Mutating a minibinder against a LysR-family regulatory protein

The target was a LysR-family helix-turn-helix regulatory protein from Alphaproteobacteria, possibly just one domain of it. Its site was a mostly helical surface with hydrophobic side chains bordered by charged ones.

Target sequence: MHLRTERSDVNMNLLRSFCVIAEEKGITAAAKRLRMSQPSVSLALQRLEEQLGCQLVFRGSRHFALTRRGERIYQECAEILRGVHRIAELSQEHSDEAYGTLTLSVISRLRSGLLD

The starting binder had 64 residues, with two helices facing the site: EEEEEEEEESAEELRERAERLMEIFGEFFEEVVKVAIENGLSPEQIQALKDQFEKSFMRLLASQ

Here is the predicted structure of the unmutated complex.
Amino acid sequence: MHLRTERSDVNMNLLRSFCVIAEEKGITAAAKRLRMSQPSVSLALQRLEEQLGCQLVFRGSRHFALTRRGERIYQECAEILRGVHRIAELSQEHSDEAYGTLTLSVISRLRSGLLD
Amino acid sequence: EEEEEEEEESAEELRERAERLMEIFGEFFEEVVKVAIENGLSPEQIQALKDQFEKSFMRLLASQ
């Protein structure tokens, strides 16, 4: 039996928020895309960093930059999502356009956080 | 008391971070699989996602 807790749900939301921050290269644009307030996005990042015990985004810089660990976590999340995208592309034009659409829906749900 | 440096990470602290990373990344991947199943991906497509996740996760562990 696999138990999901409220902490587990928060962890997943934190990782999604971080990925959007990394893609948008900033909290302001990420907040708009996630349809969240900037303080909520900043808190999500802070919580993830606290759980991991390390920084993922440099503080105090006027330029957005990921730390080395931030970059590695983002790249591995992106690699998983790229795998989903590749499967959609392999089936896209010829046979199962429905599978491609569903794969893109999975990516959209993960990036949005609003679609549950 | 003279020096409380966060840069000196013990082996136990590194292990704890790896465990939390496993928990966080695992929860992320379970949601990916759940959504994939709900959207009709085949068992073969889901297995491919699982194989890729394991590879990515092993790279993260190796980097800790």

All structures and changes in binding described here were computed, and none was measured. Each mutant was built on the best design so far, called the reference, and compared with it.

1. The short version for L41F: likely better binding. Leu41, in the loop between the binder's helices, had only grazed the target's Tyr99 and Leu102. Phe41 packed against the target's Ile87 and Ala88 instead, so the larger ring probably gave the loop a firmer hydrophobic footing. This mutant became the reference.

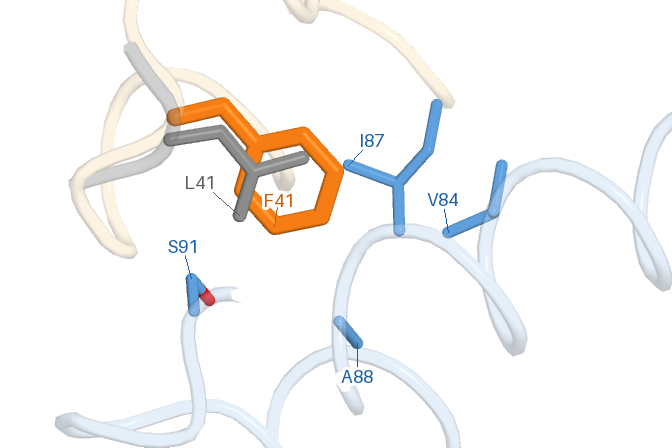
L41F near the target's Val84, Ile87, Ala88 and Ser91, with the old side chain gray, the new one orange and target residues blue. In every panel, a dashed line is a polar contact in that particular model; the discussion ignores those that don't recur across predictions.

2. Once E2P and V35E were introduced, the binder was predicted to be neither tighter nor weaker. Position 2, in the binder's N-terminal loop, made no lasting target contact as either residue. In the first helix, position 35 traded packing on the target's Leu102 for a salt bridge to its Arg109, and the binder's Arg17 gained a hydrogen bond to the backbone of target Leu52. Neither mutation was kept.

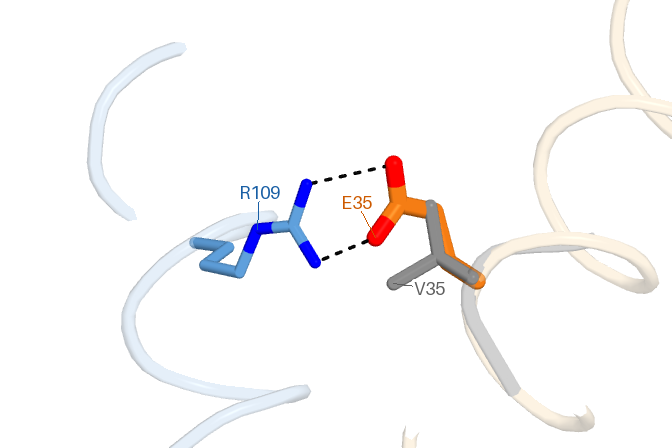
V35E with the target's Arg109.

3. Predicted affinity after V35E alone: essentially unchanged. The binder's Glu35 again gave up target Leu102 and paired with Arg109, this time also packing on the target's Val106. Exposed salt bridges often barely repay the cost of taking their charges out of water, which may explain the even trade. The reference stayed.

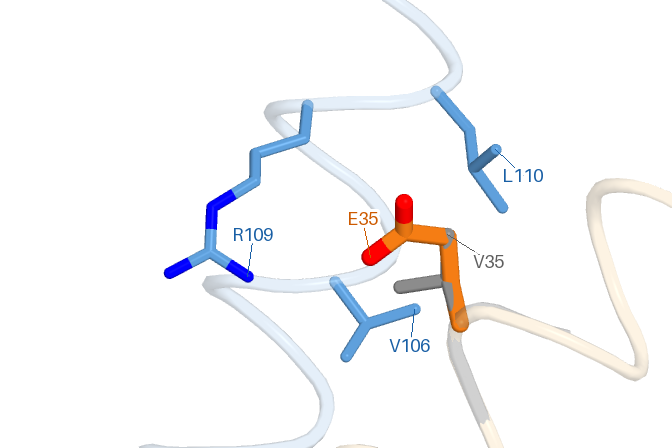
V35E beside the target's Val106, Arg109 and Leu110.

4. In the R20Q mutant, the binder's modelled hold on the target was weaker. Arg20, in the binder's first helix, had packed against the target's Gln51. Glutamine is shorter and uncharged, but the mutant could not be placed reliably on the target, so the contacts did not reveal which difference, if either, mattered. It was dropped.

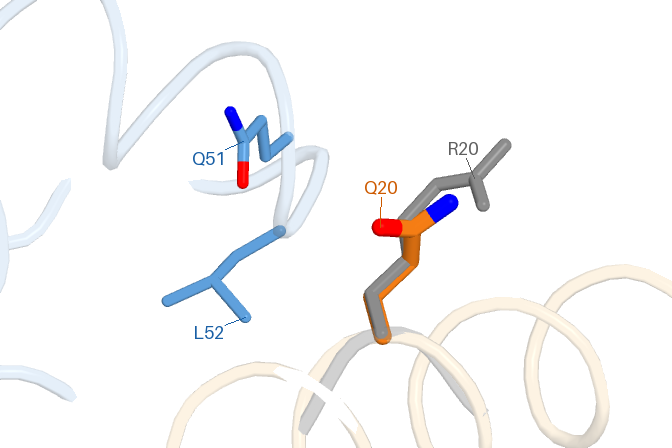
R20Q near the target's Gln51 and Leu52.

5. The short version for M22L, V33F, V35N and S56K together: likely much worse binding. The binder's Met22 and Val33 had no stable target contacts, Val35 lay against target Leu102, and Ser56, in the second helix, packed on and hydrogen-bonded to target Glu76. No dependable pose emerged. Lysine may have been too long for the serine's close fit despite its complementary charge, but any of the four could have contributed, and all were discarded.

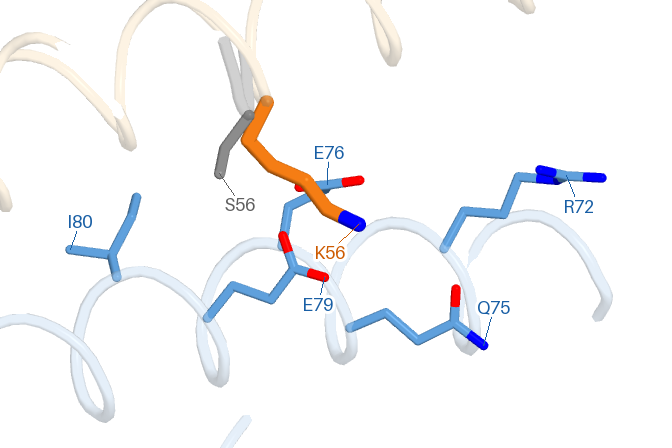
S56K among the target's Arg72, Gln75, Glu76, Glu79 and Ile80.

6. With V33L introduced, the binder was expected to bind about as tightly as before. This first-helix position had no persistent contact with the target as valine or leucine, so a modest hydrophobic swap presumably had little to act on. Val33 stayed.

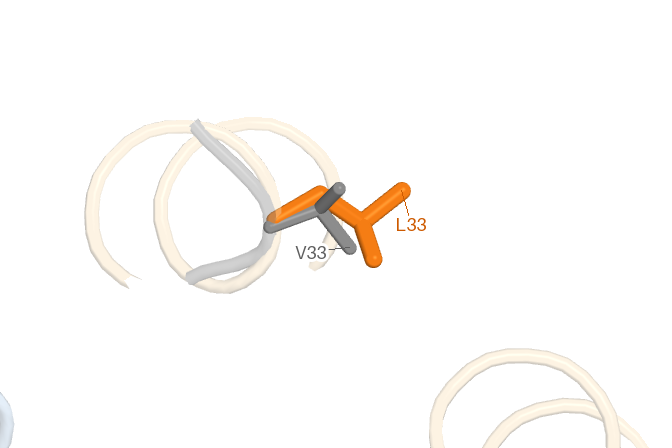
V33L, with no target residue close enough to be drawn.

7. Computed affinity after L21E, F28Y, E30D and V33A: sharply reduced. In the binder's first helix, Leu21 had packed on the target's Leu52 and Ile73, and Phe28 on its Leu15, Ile80 and Leu81, while Glu30 and Val33 made no regular contact. The mutant had no credible pose. Pushing a carboxylate and a hydroxyl into hydrophobic contacts was the plausible cause, though neither change was tested alone. Nothing was carried forward.

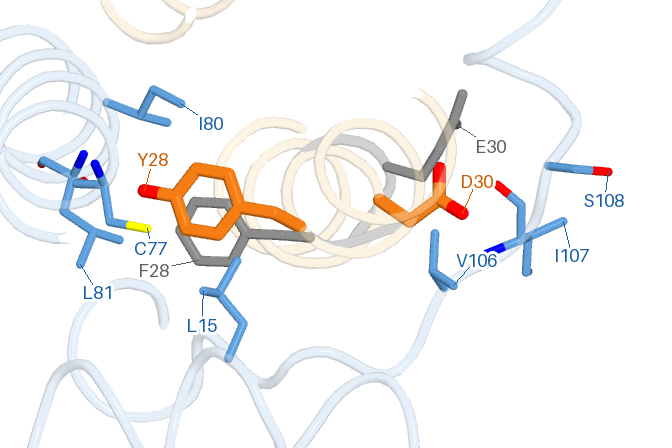
F28Y and E30D, shown with target residues including Leu15, Cys77, Ile80 and Leu81.

8. In the R17T mutant, the predicted hold on the target was far weaker. The binder's Arg17, in the first helix, had packed on target Leu52 while sitting near the like-charged target Arg69. Threonine removed that charge, yet the binder could no longer be positioned with confidence. Arginine's long aliphatic stem and better helix propensity may have been worth more than the repulsion cost. Arg17 was retained.

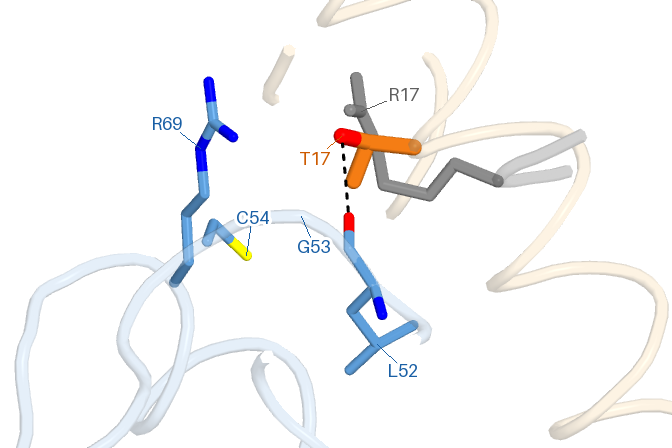
R17T near the target's Leu52, Gly53, Cys54 and Arg69.

9. The short version for E4F, I24V, E31D and V35E: likely better binding, with a shifted pose. In the binder's first helix, Val24 kept isoleucine's contacts with target Leu15, Leu48 and Leu52 and added Gln51. Asp31, where glutamate had made no firm contact, formed a salt bridge with target Arg16, as did Glu35 in place of valine's packing on Leu102. Position 4, in the N-terminal loop, stayed clear of the target. Two acids meeting one arginine looked favorable, but V35E alone had been neutral and no single mutation could be credited. All four entered the reference.

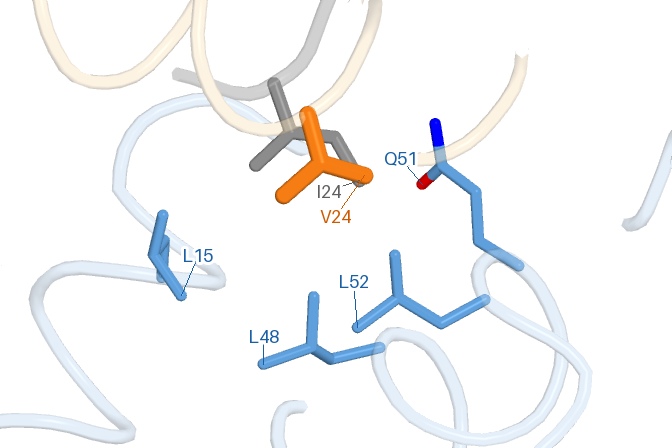
I24V against the target's Leu15, Leu48, Gln51 and Leu52.

10. Once E2P and V32I were introduced, the binder became a tighter one in the prediction. Position 2 still had no lasting contact. The binder's Val32, in the first helix, had brushed target Leu81 and Val84, and Ile32 lightly reached Ile80 as well. The pose moved, and binder Arg59 gained a salt bridge to target Glu79. The extra methyl group may have improved the hydrophobic fit, though its effect was not separated from the proline's. Both were carried forward.

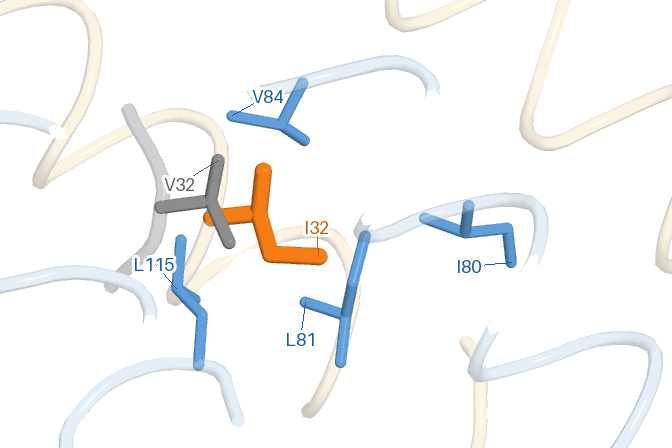
V32I near the target's Ile80, Leu81, Val84 and Leu115.

11. Modelled affinity after L49F: reduced. In the binder's second helix, Phe49 packed on the same target residues as leucine, Val84 and Ile87. However, the pose shifted and two hydrogen bonds disappeared, from binder Gln45 to the backbone of target Ile87 and from binder Ser56 to target Glu76. The ring was probably too bulky to let the helix sit as before. Leu49 stayed.

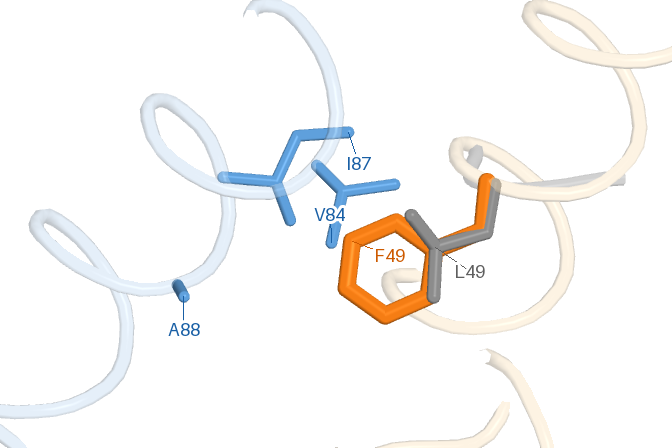
L49F with the target's Val84, Ile87 and Ala88.

12. In the Q52R mutant, the computed hold on the target was about the same. The binder's Gln52, in the second helix, had only skimmed target Glu79 and Ile80. Arginine packed on target Gly83 but approached the positive charge of target Arg86, and the salt bridge from binder Arg59 to Glu79 was lost. These effects may have cancelled, and the mutation was not kept.

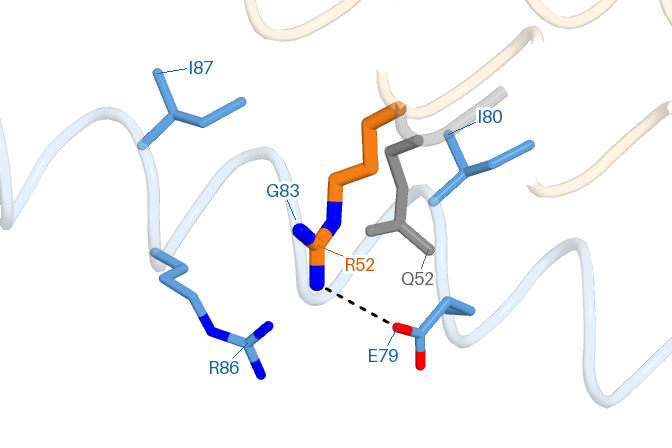
Q52R among the target's Glu79, Ile80, Gly83, Arg86 and Ile87.

13. The short version for F28I: likely much worse binding. The binder's Phe28 had nestled among the target's Asn13, Leu15, Arg16, Cys77, Ile80 and Leu81, and isoleucine left no trustworthy pose. Being hydrophobic was apparently not enough here, since a shorter, branched side chain probably could not fill the space of the flat ring. Phe28 was retained.

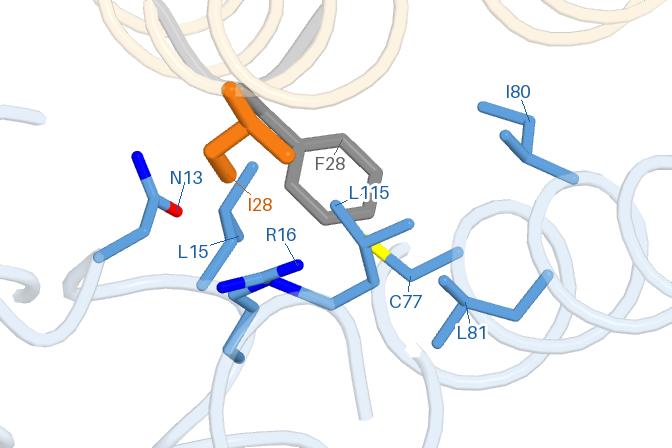
F28I with target residues including Leu15, Arg16, Cys77, Ile80 and Leu81.

14. Once L49N was introduced, the binder was predicted to be far weaker. Its Leu49 had rested on the target's Val84 and Ile87, and the mutant found no convincing placement. Those side chains offer an amide no hydrogen-bond partner. Taken with L49F, this suggested that the position needed both hydrophobicity and roughly leucine's size. The reference stood.

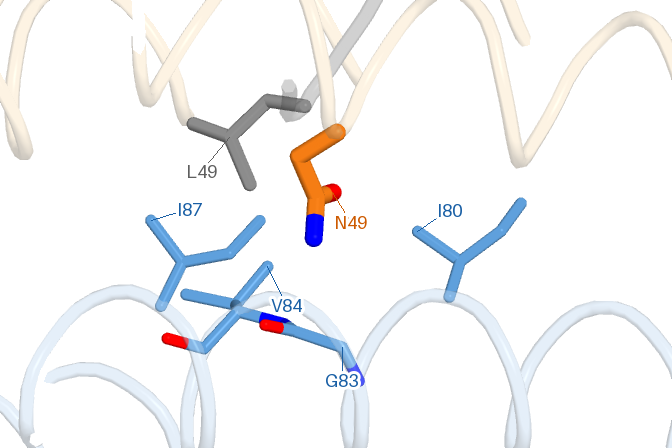
L49N near the target's Ile80, Gly83, Val84 and Ile87.

15. Expected affinity after I32Y and Q52S: greatly reduced. The binder's Ile32 had lightly touched target Ile80, Leu81 and Val84, and its Gln52 had skimmed Glu79 and Ile80. The mutant's pose was too uncertain to read. Since position 52 had tolerated arginine, crowding by the large, polar-tipped tyrosine was the likelier explanation, though the serine was not ruled out. Both were dropped.

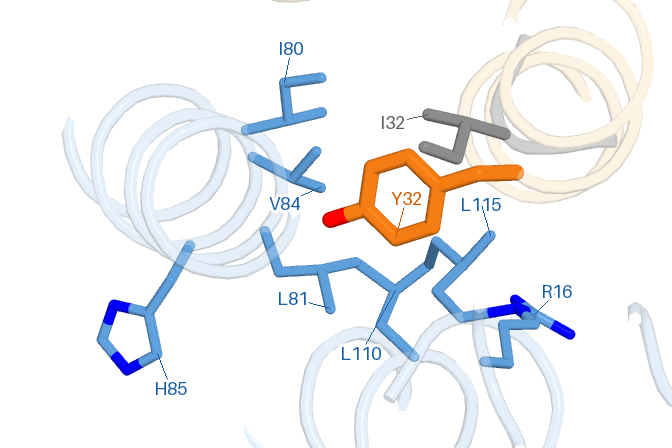
I32Y with target residues including Arg16, Ile80, Leu81 and Val84.

16. In the E38D mutant, the predicted hold on the target was essentially unchanged. Glu38, late in the binder's first helix, had made only glancing contact with target Arg7, and the shorter aspartate had no consistent partner. Although the pose shifted, that marginal contact seemed to have been worth little. Glu38 stayed.

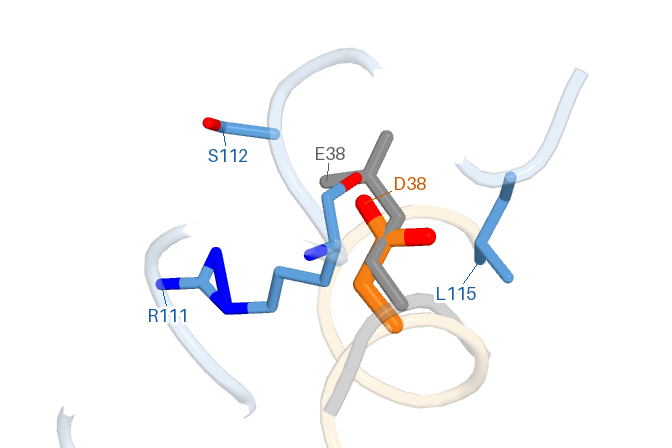
E38D shown with the target's Arg111, Ser112 and Leu115.

17. The short version for R20Q on this later reference: likely no change. The binder's Gln20 packed on target Gln51 and Leu52 just as arginine had, although binder Arg59 lost its salt bridge to target Glu79. The same mutation had been predicted to weaken binding in mutant 4, so its cost seemed to depend on the surrounding design and pose. It was not adopted.

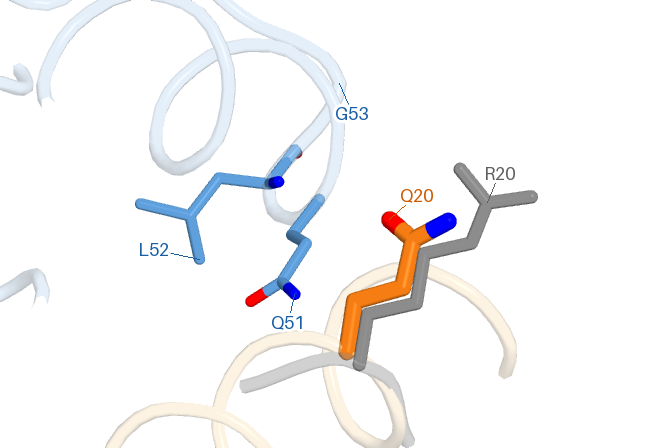
R20Q beside the target's Gln51, Leu52 and Gly53.

18. With E9L introduced, the binder became a tighter one by computation. Position 9, in the loop before the binder's first helix, had no sustained target contact either in the reference or as leucine. The pose shifted, but the contacts did not explain the gain, which may have been indirect. This mutant became the reference.

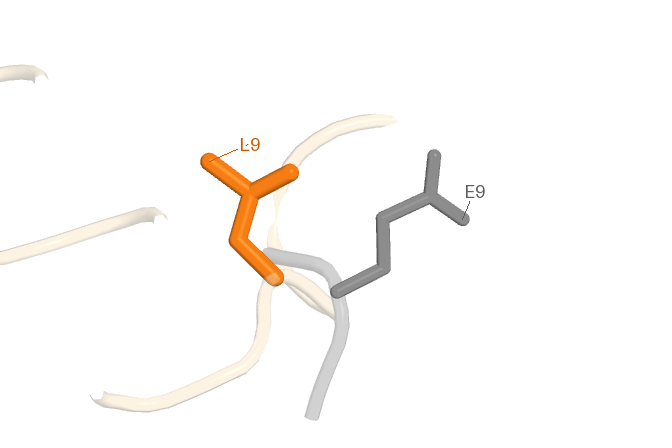
E9L, with no target residue near enough to be shown.

19. Predicted affinity after Q52E: about the same. The binder's Gln52, which in this reference hydrogen-bonded to the backbone of target Glu79, gave way to a glutamate that formed a salt bridge with target Arg86. The pose moved, and binder Ser63 stopped packing on target Arg72. One polar interaction seemed simply to replace another, and Gln52 was kept.

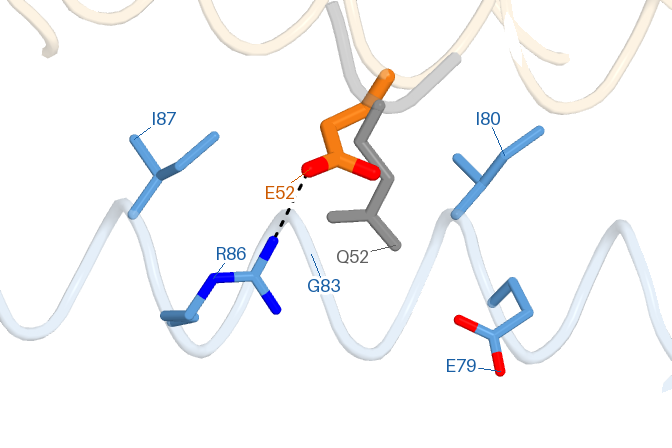
Q52E among the target's Glu79, Ile80, Gly83, Arg86 and Ile87.

The best design overall was mutant 18, carrying E2P, E4F, E9L, I24V, E31D, V32I, V35E and L41F. It had a confidently modelled interface and was predicted to bind far better than the starting binder.

Final sequence: EPEFEEEELSAEELRERAERLMEVFGEFFEDIVKEAIENGFSPEQIQALKDQFEKSFMRLLASQ

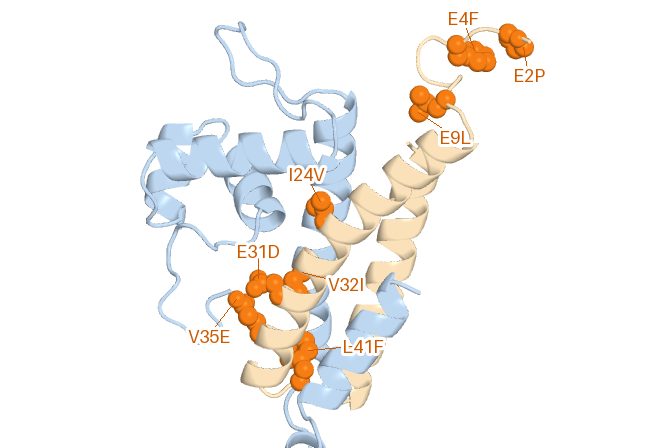
The whole final complex, with the target pale blue, the binder pale orange and side chains that differ from the start as orange spheres.

So what did this target want? The predictions favored well-fitted hydrophobic side chains at the center. The binder's Phe28 and Phe25 covered the target's Leu15, Cys77 and Ile80, and Phe53 also met Ile80. Medium aliphatic residues suited binder positions 24 (against target Leu15, Leu48 and Leu52), 32 (against Leu81) and 49 (against Val84 and Ile87). An aromatic ring was favored at binder position 41, beside target Ile87 and Ala88.

Around that core, the best model placed the binder's acidic Asp31 and Glu35 at target Arg16. Target Glu76 was met by the binder's small, hydrogen-bonding Ser56, basic Arg59 and hydrophobic Leu60, while binder Gln45 hydrogen-bonded to the target backbone at Ile87 and Ser91. Arginine was preferred to threonine at binder position 17, despite the nearby target Arg69.

The predictions argued against isoleucine at binder position 28 and against a bulky or polar residue at 49. Less certainly, because they came with other mutations, they disfavored glutamate at 21, tyrosine at 28 or 32, and lysine at 56. They also gave no reason to chase a lone salt bridge at the rim, since adding one at binder position 35 or 52 left predicted binding about where it had been.